# Mutating a nanobody against a bacterial protein

The target is a bacterial large polyvalent protein associated domain-containing protein, possibly a single domain of it.

Target sequence: MEVKLTYKGMDSWSRPVYEDENGTLWKDVDPRKHREPDLCTSVYNAFDGEPDTNMKYMNKYEYAELVFIPERVTW

Starting nanobody: QLQLVESGGGLVQAGGSLRLSCTASGSPNVIGWFRQGPGKEREFVAYIYWDDGSTYYADSVKGRFTISRDNAKNTLYLQMNSLKSEDTAVYYCAAEQKLEPKDYEVWGKGTRVTVSS

Co-folded model of the target and the binder:
């Protein structure tokens, strides 16, 4: 499946935050260049919430294709 | 559970230098410094990733502050040079630790830095 991730800004930990088509916020907890995105949900779906569940542990996303809009933000 | 203990805060003259330390009880994924000045929101200062030593700095401290680590002592350092009055804040050591299935933020209690003119 395809997951569209729209960039919403940097949180207070300088993590890029994205919103998917369902309104779920995802934080990239490893935005280093040349690293795979490491996406976590946010506690209470809050923009500055603590990272919660990592996408890699969620069966729904096992074969997801990630589309970053306009592009993946890295450090 | 990961524990973080800061030290090294104090009073320093503008233009001076100070080195903060943070001793960690384990190995985080990423660890760094935040600060909160009087009447201001807490802001990011610097990170270091534990695995490869990659660093990232807030624009306001680039070229003046250096984050480093001593793996043998599980200790993080923040070398602060060319200090300005706007650097006056409580400095917090903070880390992100990966525990399946989620990540955790861990915070120290803070150490006060006062830069006098």
């Amino acid at each position: 499946m395809e997951v569209k991730l729209t960039y919403k800004g940097m949180d207070s930990w300088s993590r890029p935050v994205y919103e998917d088509e369902n309104g779920t916020l995802w934080k990239d907890v490893d935005p280093r260049k040349h690293r795979e995105p490491d996406l976590c949900t946010s506690v209470y779906n809050a923009f500055d919430g603590e990272p919660d569940t990592n996408m890699k542990y969620m069966n729904k996303y096992e074969y997801a294709e990630l589309v970053f809009i306009p592009e993946r933000v890295t450090w | 559970q990961l524990q973080l203990v800061e030290s090294g805060g104090g009073l320093v003259q503008a233009g001076g230098s100070l080195r903060l330390s943070c001793t960690a009880s384990g190995s985080p994924n990423v660890i760094g410094w935040f600060r909160q000045g009087p009447g201001k929101e807490r802001e990011f200062v610097a990170y270091i990733y534990w695995d490869d030593g990659s660093t990232y700095y807030a624009d306001s401290v680039k070229g003046r502050f250096t984050i480093s680590r001593d793996n043998a002592k599980n200790t993080l350092y923040l070398q602060m040079n060319s200090l300005k009055s706007e650097d006056t804040a409580v400095y917090y050591c903070a880390a992100e630790q990966k525990l399946e299935p989620k990540d955790y933020e861990v915070w120290g209690k803070g150490t006060r830095v006062t830069v006098s003119s």

Numbering is sequential along each chain, not by an antibody scheme. The target site consists mostly of loops and offers aromatic side chains (Trp13, Tyr57, Trp75), arginines (Arg15, Arg32, Arg35) and acids (Asp38, Glu50, Asp52).

All structures and binding changes here are computed, not measured in the lab. Each round mutates the template, the best design so far.

## Round 1

What does E105Q do?

Prediction: Predicted affinity rises. Binder Glu105 forms a salt bridge with target Arg15 but sits near target Glu50. Glutamine gives up that bridge and still packs against target Trp13, Glu50 and Pro51. Removing repulsion while preserving shape probably explains the gain. This becomes the template.

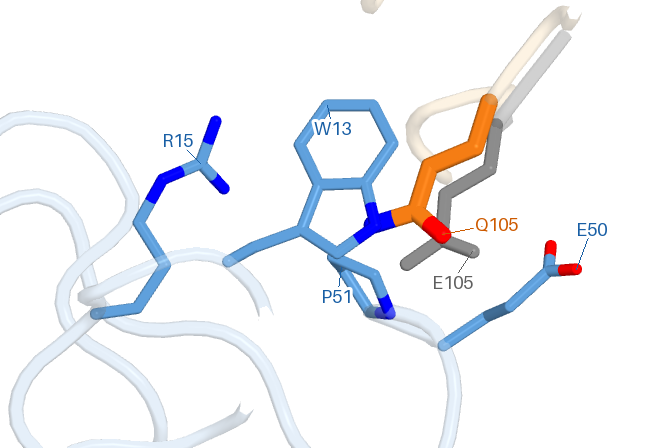
E105Q (old side chain gray, new orange) beside target Trp13, Arg15, Glu50 and Pro51 (blue). Each close-up shows one of several predicted models, with close polar atoms joined by dashes; the text follows the consensus of the predictions, so the two can differ.

## Round 2

How does E96L fare?

Prediction: It is predicted to be tolerated, with no clear gain. Leucine trades a salt bridge to target Arg15 for contact with target Val29, while binder Gln105 gains a hydrogen bond to that arginine. These changes may cancel. The template stays.

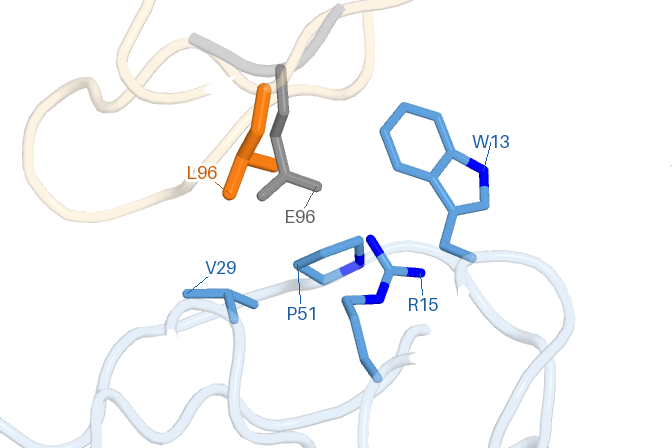
E96L near target Arg15 and Val29.

## Round 3

What follows from Y49G/E96D?

Prediction: Predicted affinity falls sharply, and the nanobody cannot be placed reliably. Binder Tyr49 hydrogen-bonds to target Val29's backbone and rests against target Arg32 and Trp75. Glycine removes that ring, and the shorter Asp96 may miss target Arg15. Either could be responsible, and neither is kept.

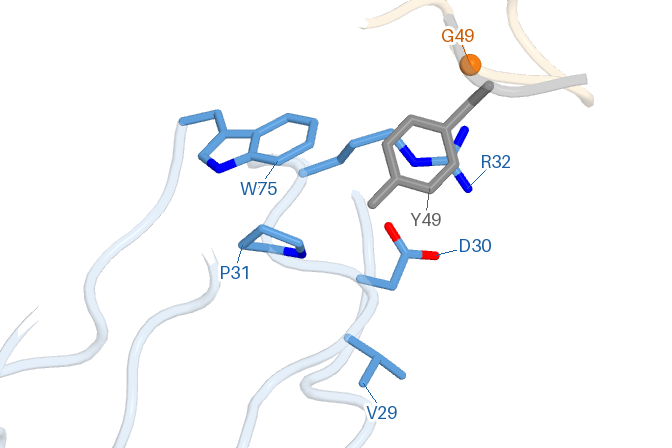
Y49G, overlaid on the template's pose, near target Val29, Arg32 and Trp75.

## Round 4

What happens with V30S/S54Y/K98R?

Prediction: Predicted affinity is higher. Binder Tyr54 lies against target Arg32 and Trp75, where serine only grazed the arginine. Binder Arg98 preserves the salt bridge to target Asp38, although near positive target Lys56, and binder position 30 remains peripheral. The added ring plausibly helps, but its effect is not isolated. All three carry forward.

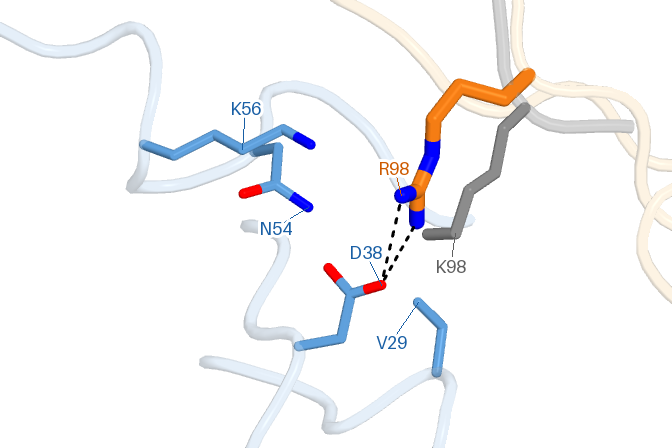
K98R near target Asp38 and Lys56.

## Round 5

How does D52W/Y56I/K102M compare?

Prediction: Predicted affinity is far lower, with no dependable binding arrangement. In the template, binder Asp52 pairs with target Arg32, binder Lys102 with target Asp52, and binder Tyr56 touches target Trp75. The hydrophobic replacements cannot form those salt bridges, which may explain the loss. The template stays.

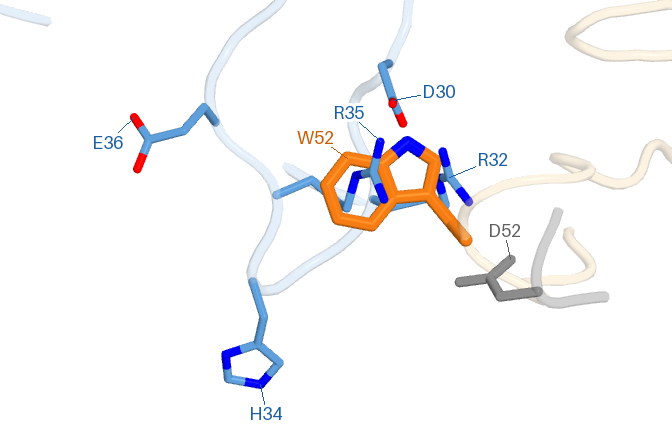
D52W, overlaid on the template's pose, near target Arg32 and Arg35.

## Round 6

What does D52T/R98G do?

Prediction: The pair is predicted to be very damaging, and the modelled complex becomes uncertain. It removes the charges that pair with target Arg32 and Asp38, and either loss could matter. Neither mutation is kept.

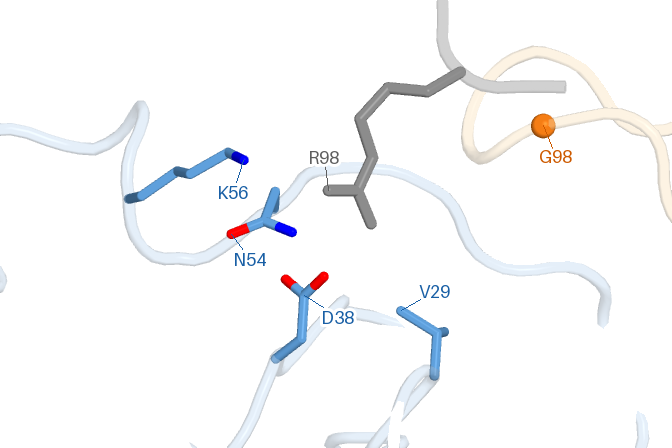
R98G near target Asp38 and Lys56.

## Round 7

What about D52P/A95D?

Prediction: Predicted affinity falls steeply, leaving no trustworthy placement. Proline removes the charge facing target Arg32 and restricts the backbone. Binder Ala95 hardly reaches target Trp13, but aspartate there might disturb the nanobody's own packing. The template stays.

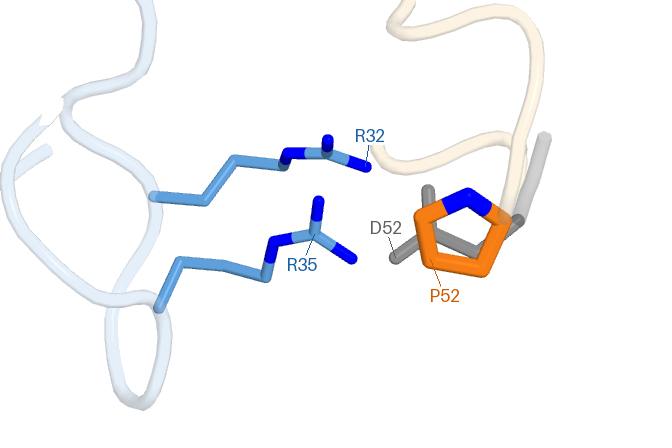
D52P, overlaid on the template's pose, near target Arg32 and Arg35.

## Round 8

How does E100P/Q105Y fare?

Prediction: Predicted affinity is much lower. Binder Pro100 still touches target Tyr57 but loses glutamate's hydrogen bond to it. Binder Tyr105 retains glutamine's packing partners and hydrogen-bonds to target Arg15, while binder Glu96 loses contact with target Val29. These contacts do not readily explain so large a drop. The pair is discarded.

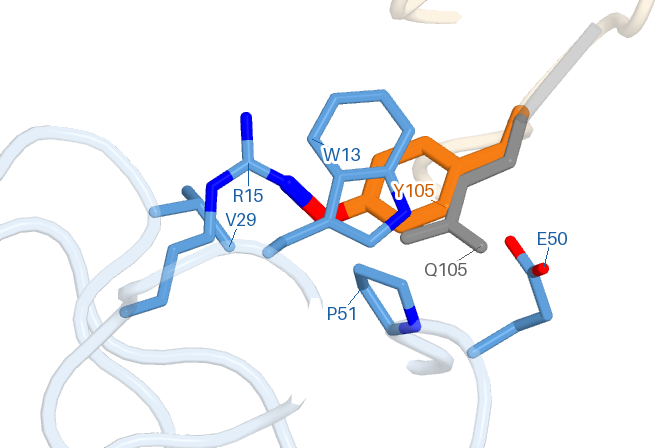
Q105Y among target Trp13, Arg15, Glu50 and Pro51.

## Round 9

What happens with E100P/D103V?

Prediction: This pair is predicted to be advantageous. Binder Pro100 behaves as before. Binder position 103 exchanges a backbone hydrogen bond with target Asp52 for packing against target Cys40 and Pro51, a nonpolar patch suited to valine. Since both rounds include proline, Tyr105 was probably the liability in round 8. Pro100 and Val103 enter the template.

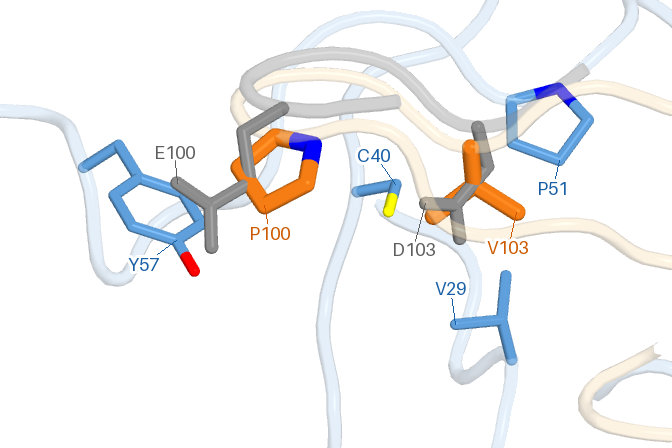
E100P/D103V near target Cys40, Pro51 and Tyr57.

## Round 10

What follows from Y49G/Y56L?

Prediction: Predicted affinity falls heavily, and no reliable complex emerges. Both binder tyrosines contact target Trp75, and Tyr49 also reaches target Val29, Asp30 and Arg32. Losing the rings probably leaves this surface poorly covered. The template stays.

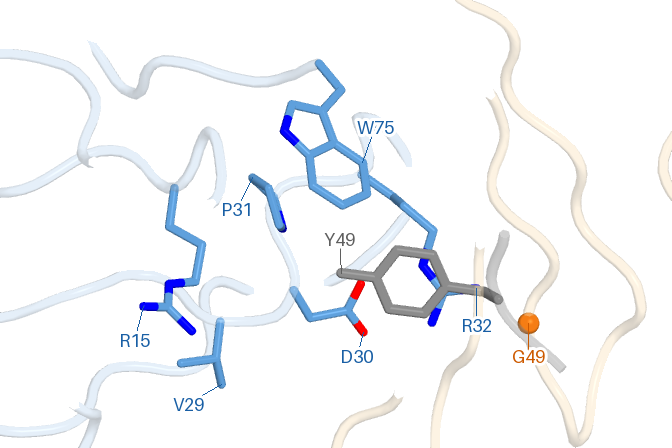
Y49G near target Val29, Asp30, Arg32 and Trp75.

## Round 11

What does Y56W do?

Prediction: Predicted affinity is essentially unchanged. Either ring lies against target Trp75, and the larger one finds no new partner. The template keeps Tyr56.

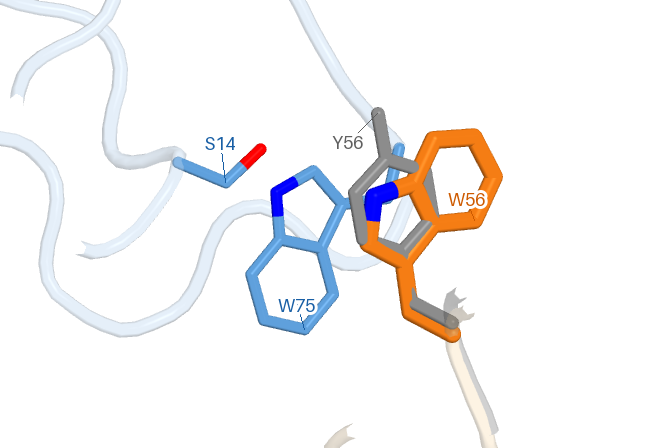
Y56W beside target Ser14 and Trp75.

## Round 12

How does D51R compare?

Prediction: Predicted affinity is lower. Binder Asp51 forms salt bridges with target Arg32 and Arg35, whereas arginine makes no lasting target contact. This positive patch apparently prefers an acid, and the template retains it.

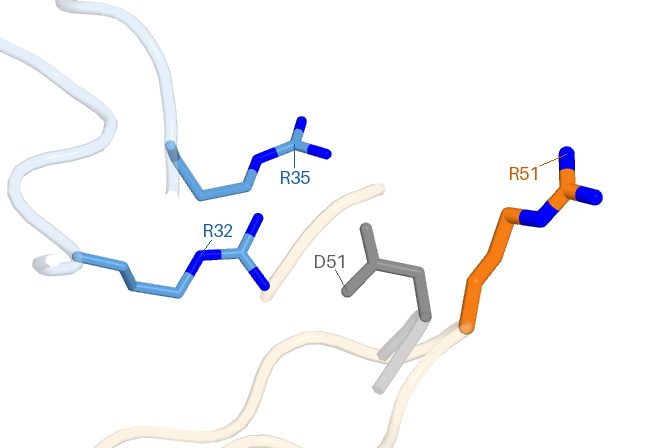
D51R near target Arg32 and Arg35.

## Round 13

What about Y49N/D52P?

Prediction: The combination is predicted to be severely damaging, with the nanobody's position unresolved. Both replaced residues engage target Arg32. Asparagine likely cannot match tyrosine's reach, and proline cannot form aspartate's salt bridge. Neither carries forward.

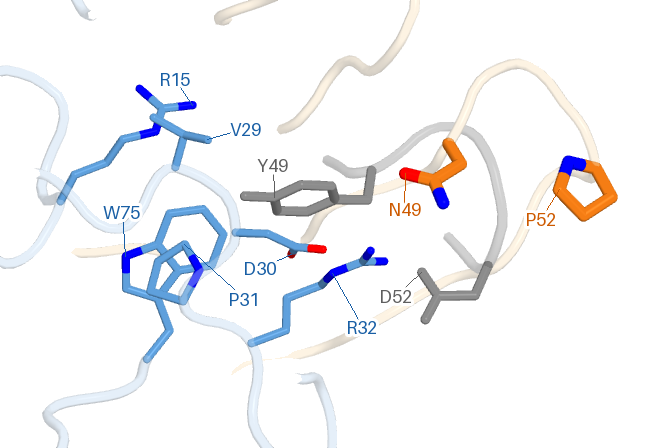
Y49N/D52P near target Val29, Arg32 and Trp75.

## Round 14

How does Y47V/Q105M fare?

Prediction: Predicted affinity falls a long way. Binder Tyr47 touches target Trp13, Arg15 and Trp75 and hydrogen-bonds to the arginine; valine reaches only Trp75. Binder Met105 loses target Pro51, and binder Ala94 loses target Trp13. Thinner packing is a likely cause. The template stays.

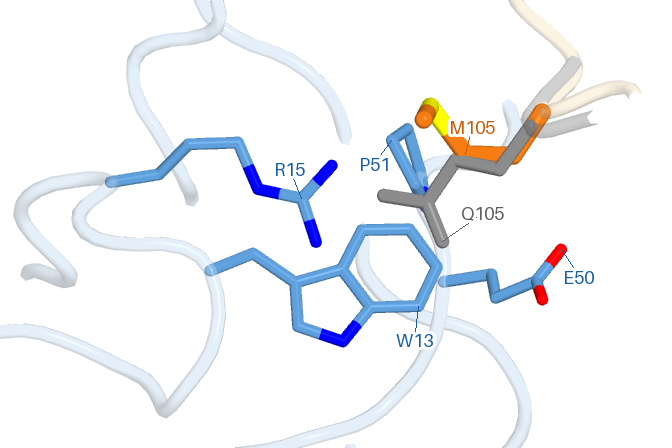
Q105M near target Trp13, Glu50 and Pro51.

## Round 15

What happens with Y54S/E96R/Y104K?

Prediction: Predicted affinity is far lower, and the binding geometry is uncertain. Binder position 54 loses the ring that meets target Arg32 and Trp75, while binder Arg96 may repel target Arg15. Binder Tyr104 has no persistent target contact to lose. None of the mutations is kept.

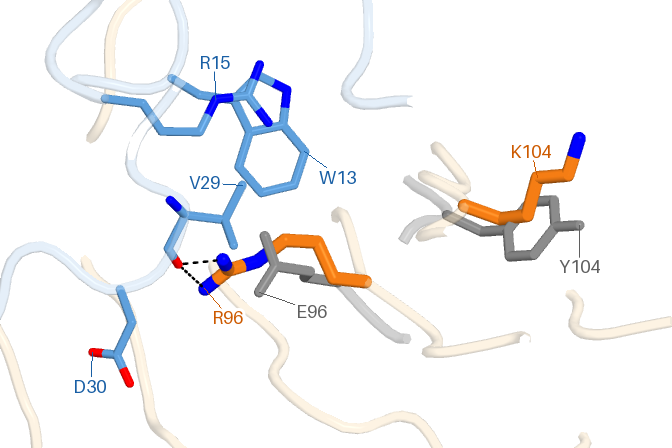
E96R/Y104K with target Trp13, Arg15 and Val29.

## Round 16

What does K102R/Y104R do?

Prediction: Predicted affinity rises. Binder Arg102 keeps lysine's salt bridge to target Asp52, and binder position 104 still lacks a stable partner. The contacts do not explain the gain, though extra positive charge might suit this acidic region. Both arginines join the template.

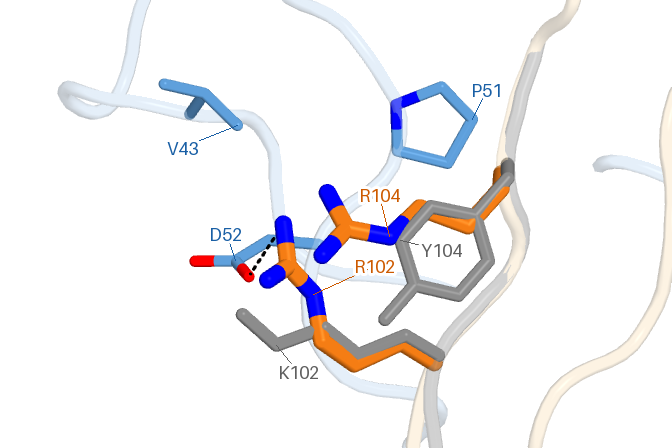
K102R/Y104R with target Pro51 and Asp52.

## Round 17

What follows from E96R alone?

Prediction: It is predicted to be highly damaging, yielding no convincing complex. Binder Glu96 touches target Trp13 and pairs with target Arg15, so a longer, positive side chain probably brings repulsion and crowding. The template stays.

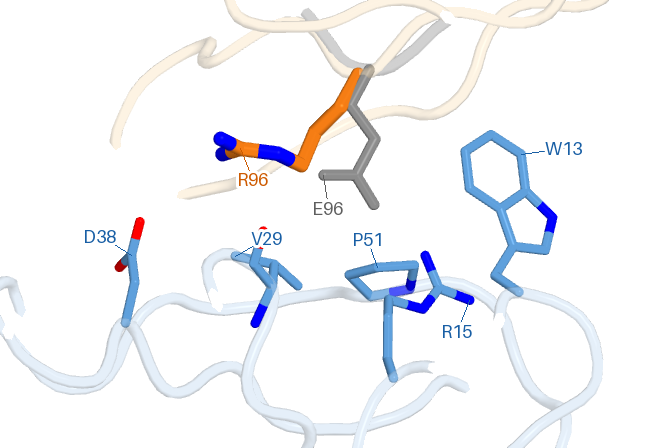
E96R near target Trp13, Arg15 and Val29.

## Round 18

How does E96L fare on the present template?

Prediction: Predicted affinity is higher. Leucine again swaps the salt bridge to target Arg15 for contact with target Val29, and binder Tyr47 loses its hydrogen bond to that arginine. This time target Asp52 also gains a backbone hydrogen bond with binder Val103 and a salt bridge with binder Arg104. Neither binder residue was present in round 2, so leucine's benefit seems to depend on the other mutations. It is kept.

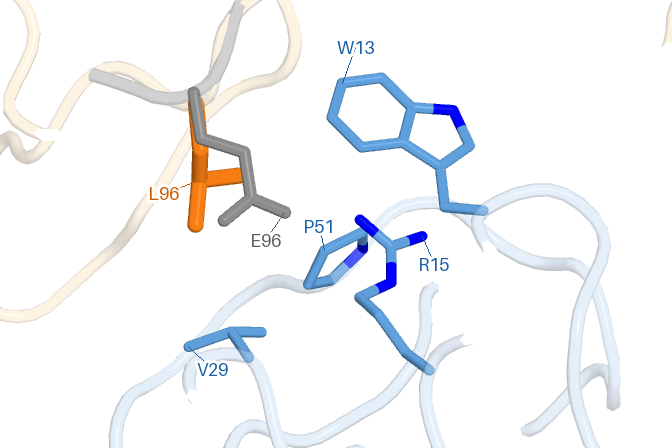
E96L near target Trp13, Arg15 and Val29.

## The resulting design

The best design comes from round 18. It carries V30S/S54Y/E96L/K98R/E100P/K102R/D103V/Y104R/E105Q, with a confidently modelled interface and far higher predicted affinity than the start.

Final sequence: QLQLVESGGGLVQAGGSLRLSCTASGSPNSIGWFRQGPGKEREFVAYIYWDDGYTYYADSVKGRFTISRDNAKNTLYLQMNSLKSEDTAVYYCAALQRLPPRVRQVWGKGTRVTVSS

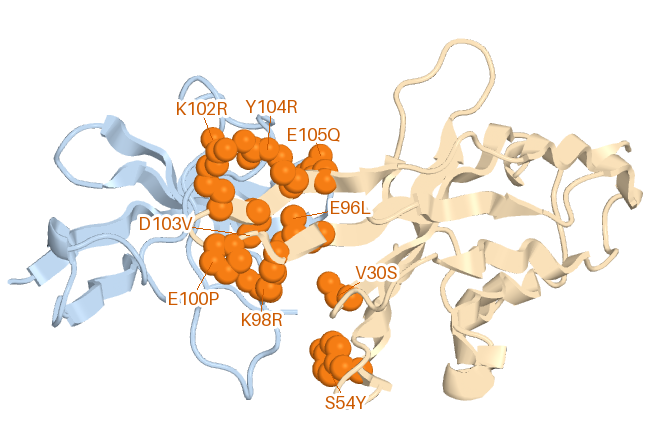
The final complex, with the target pale blue, the binder pale orange and the mutated side chains as orange spheres.

## What this target wants

The predictions favor aromatic cover for the target's tryptophans: binder Phe34, Phe44, Tyr47 and Trp107 around target Trp13, and binder tyrosines 47, 49, 54 and 56 around target Trp75. Tryptophan also serves at binder position 56.

They also favor complementary charges: binder Asp51 and Asp52 facing the target's Arg32 and Arg35 patch, binder Arg98 facing target Asp38, and binder Arg102 and Arg104 beside target Asp52. Uncharged residues suit the space between: binder Gln105 near target Glu50, binder Val103 against target Cys40 and Pro51 and, in this background, binder Leu96 against target Val29. Binder Pro100 and Pro101 cover target Tyr57.

The predictions argue against arginine at binder positions 51 and 96. Replacing binder Tyr47, Tyr49, Asp52 or Gln105 also looks risky, although that evidence comes only from combined mutations.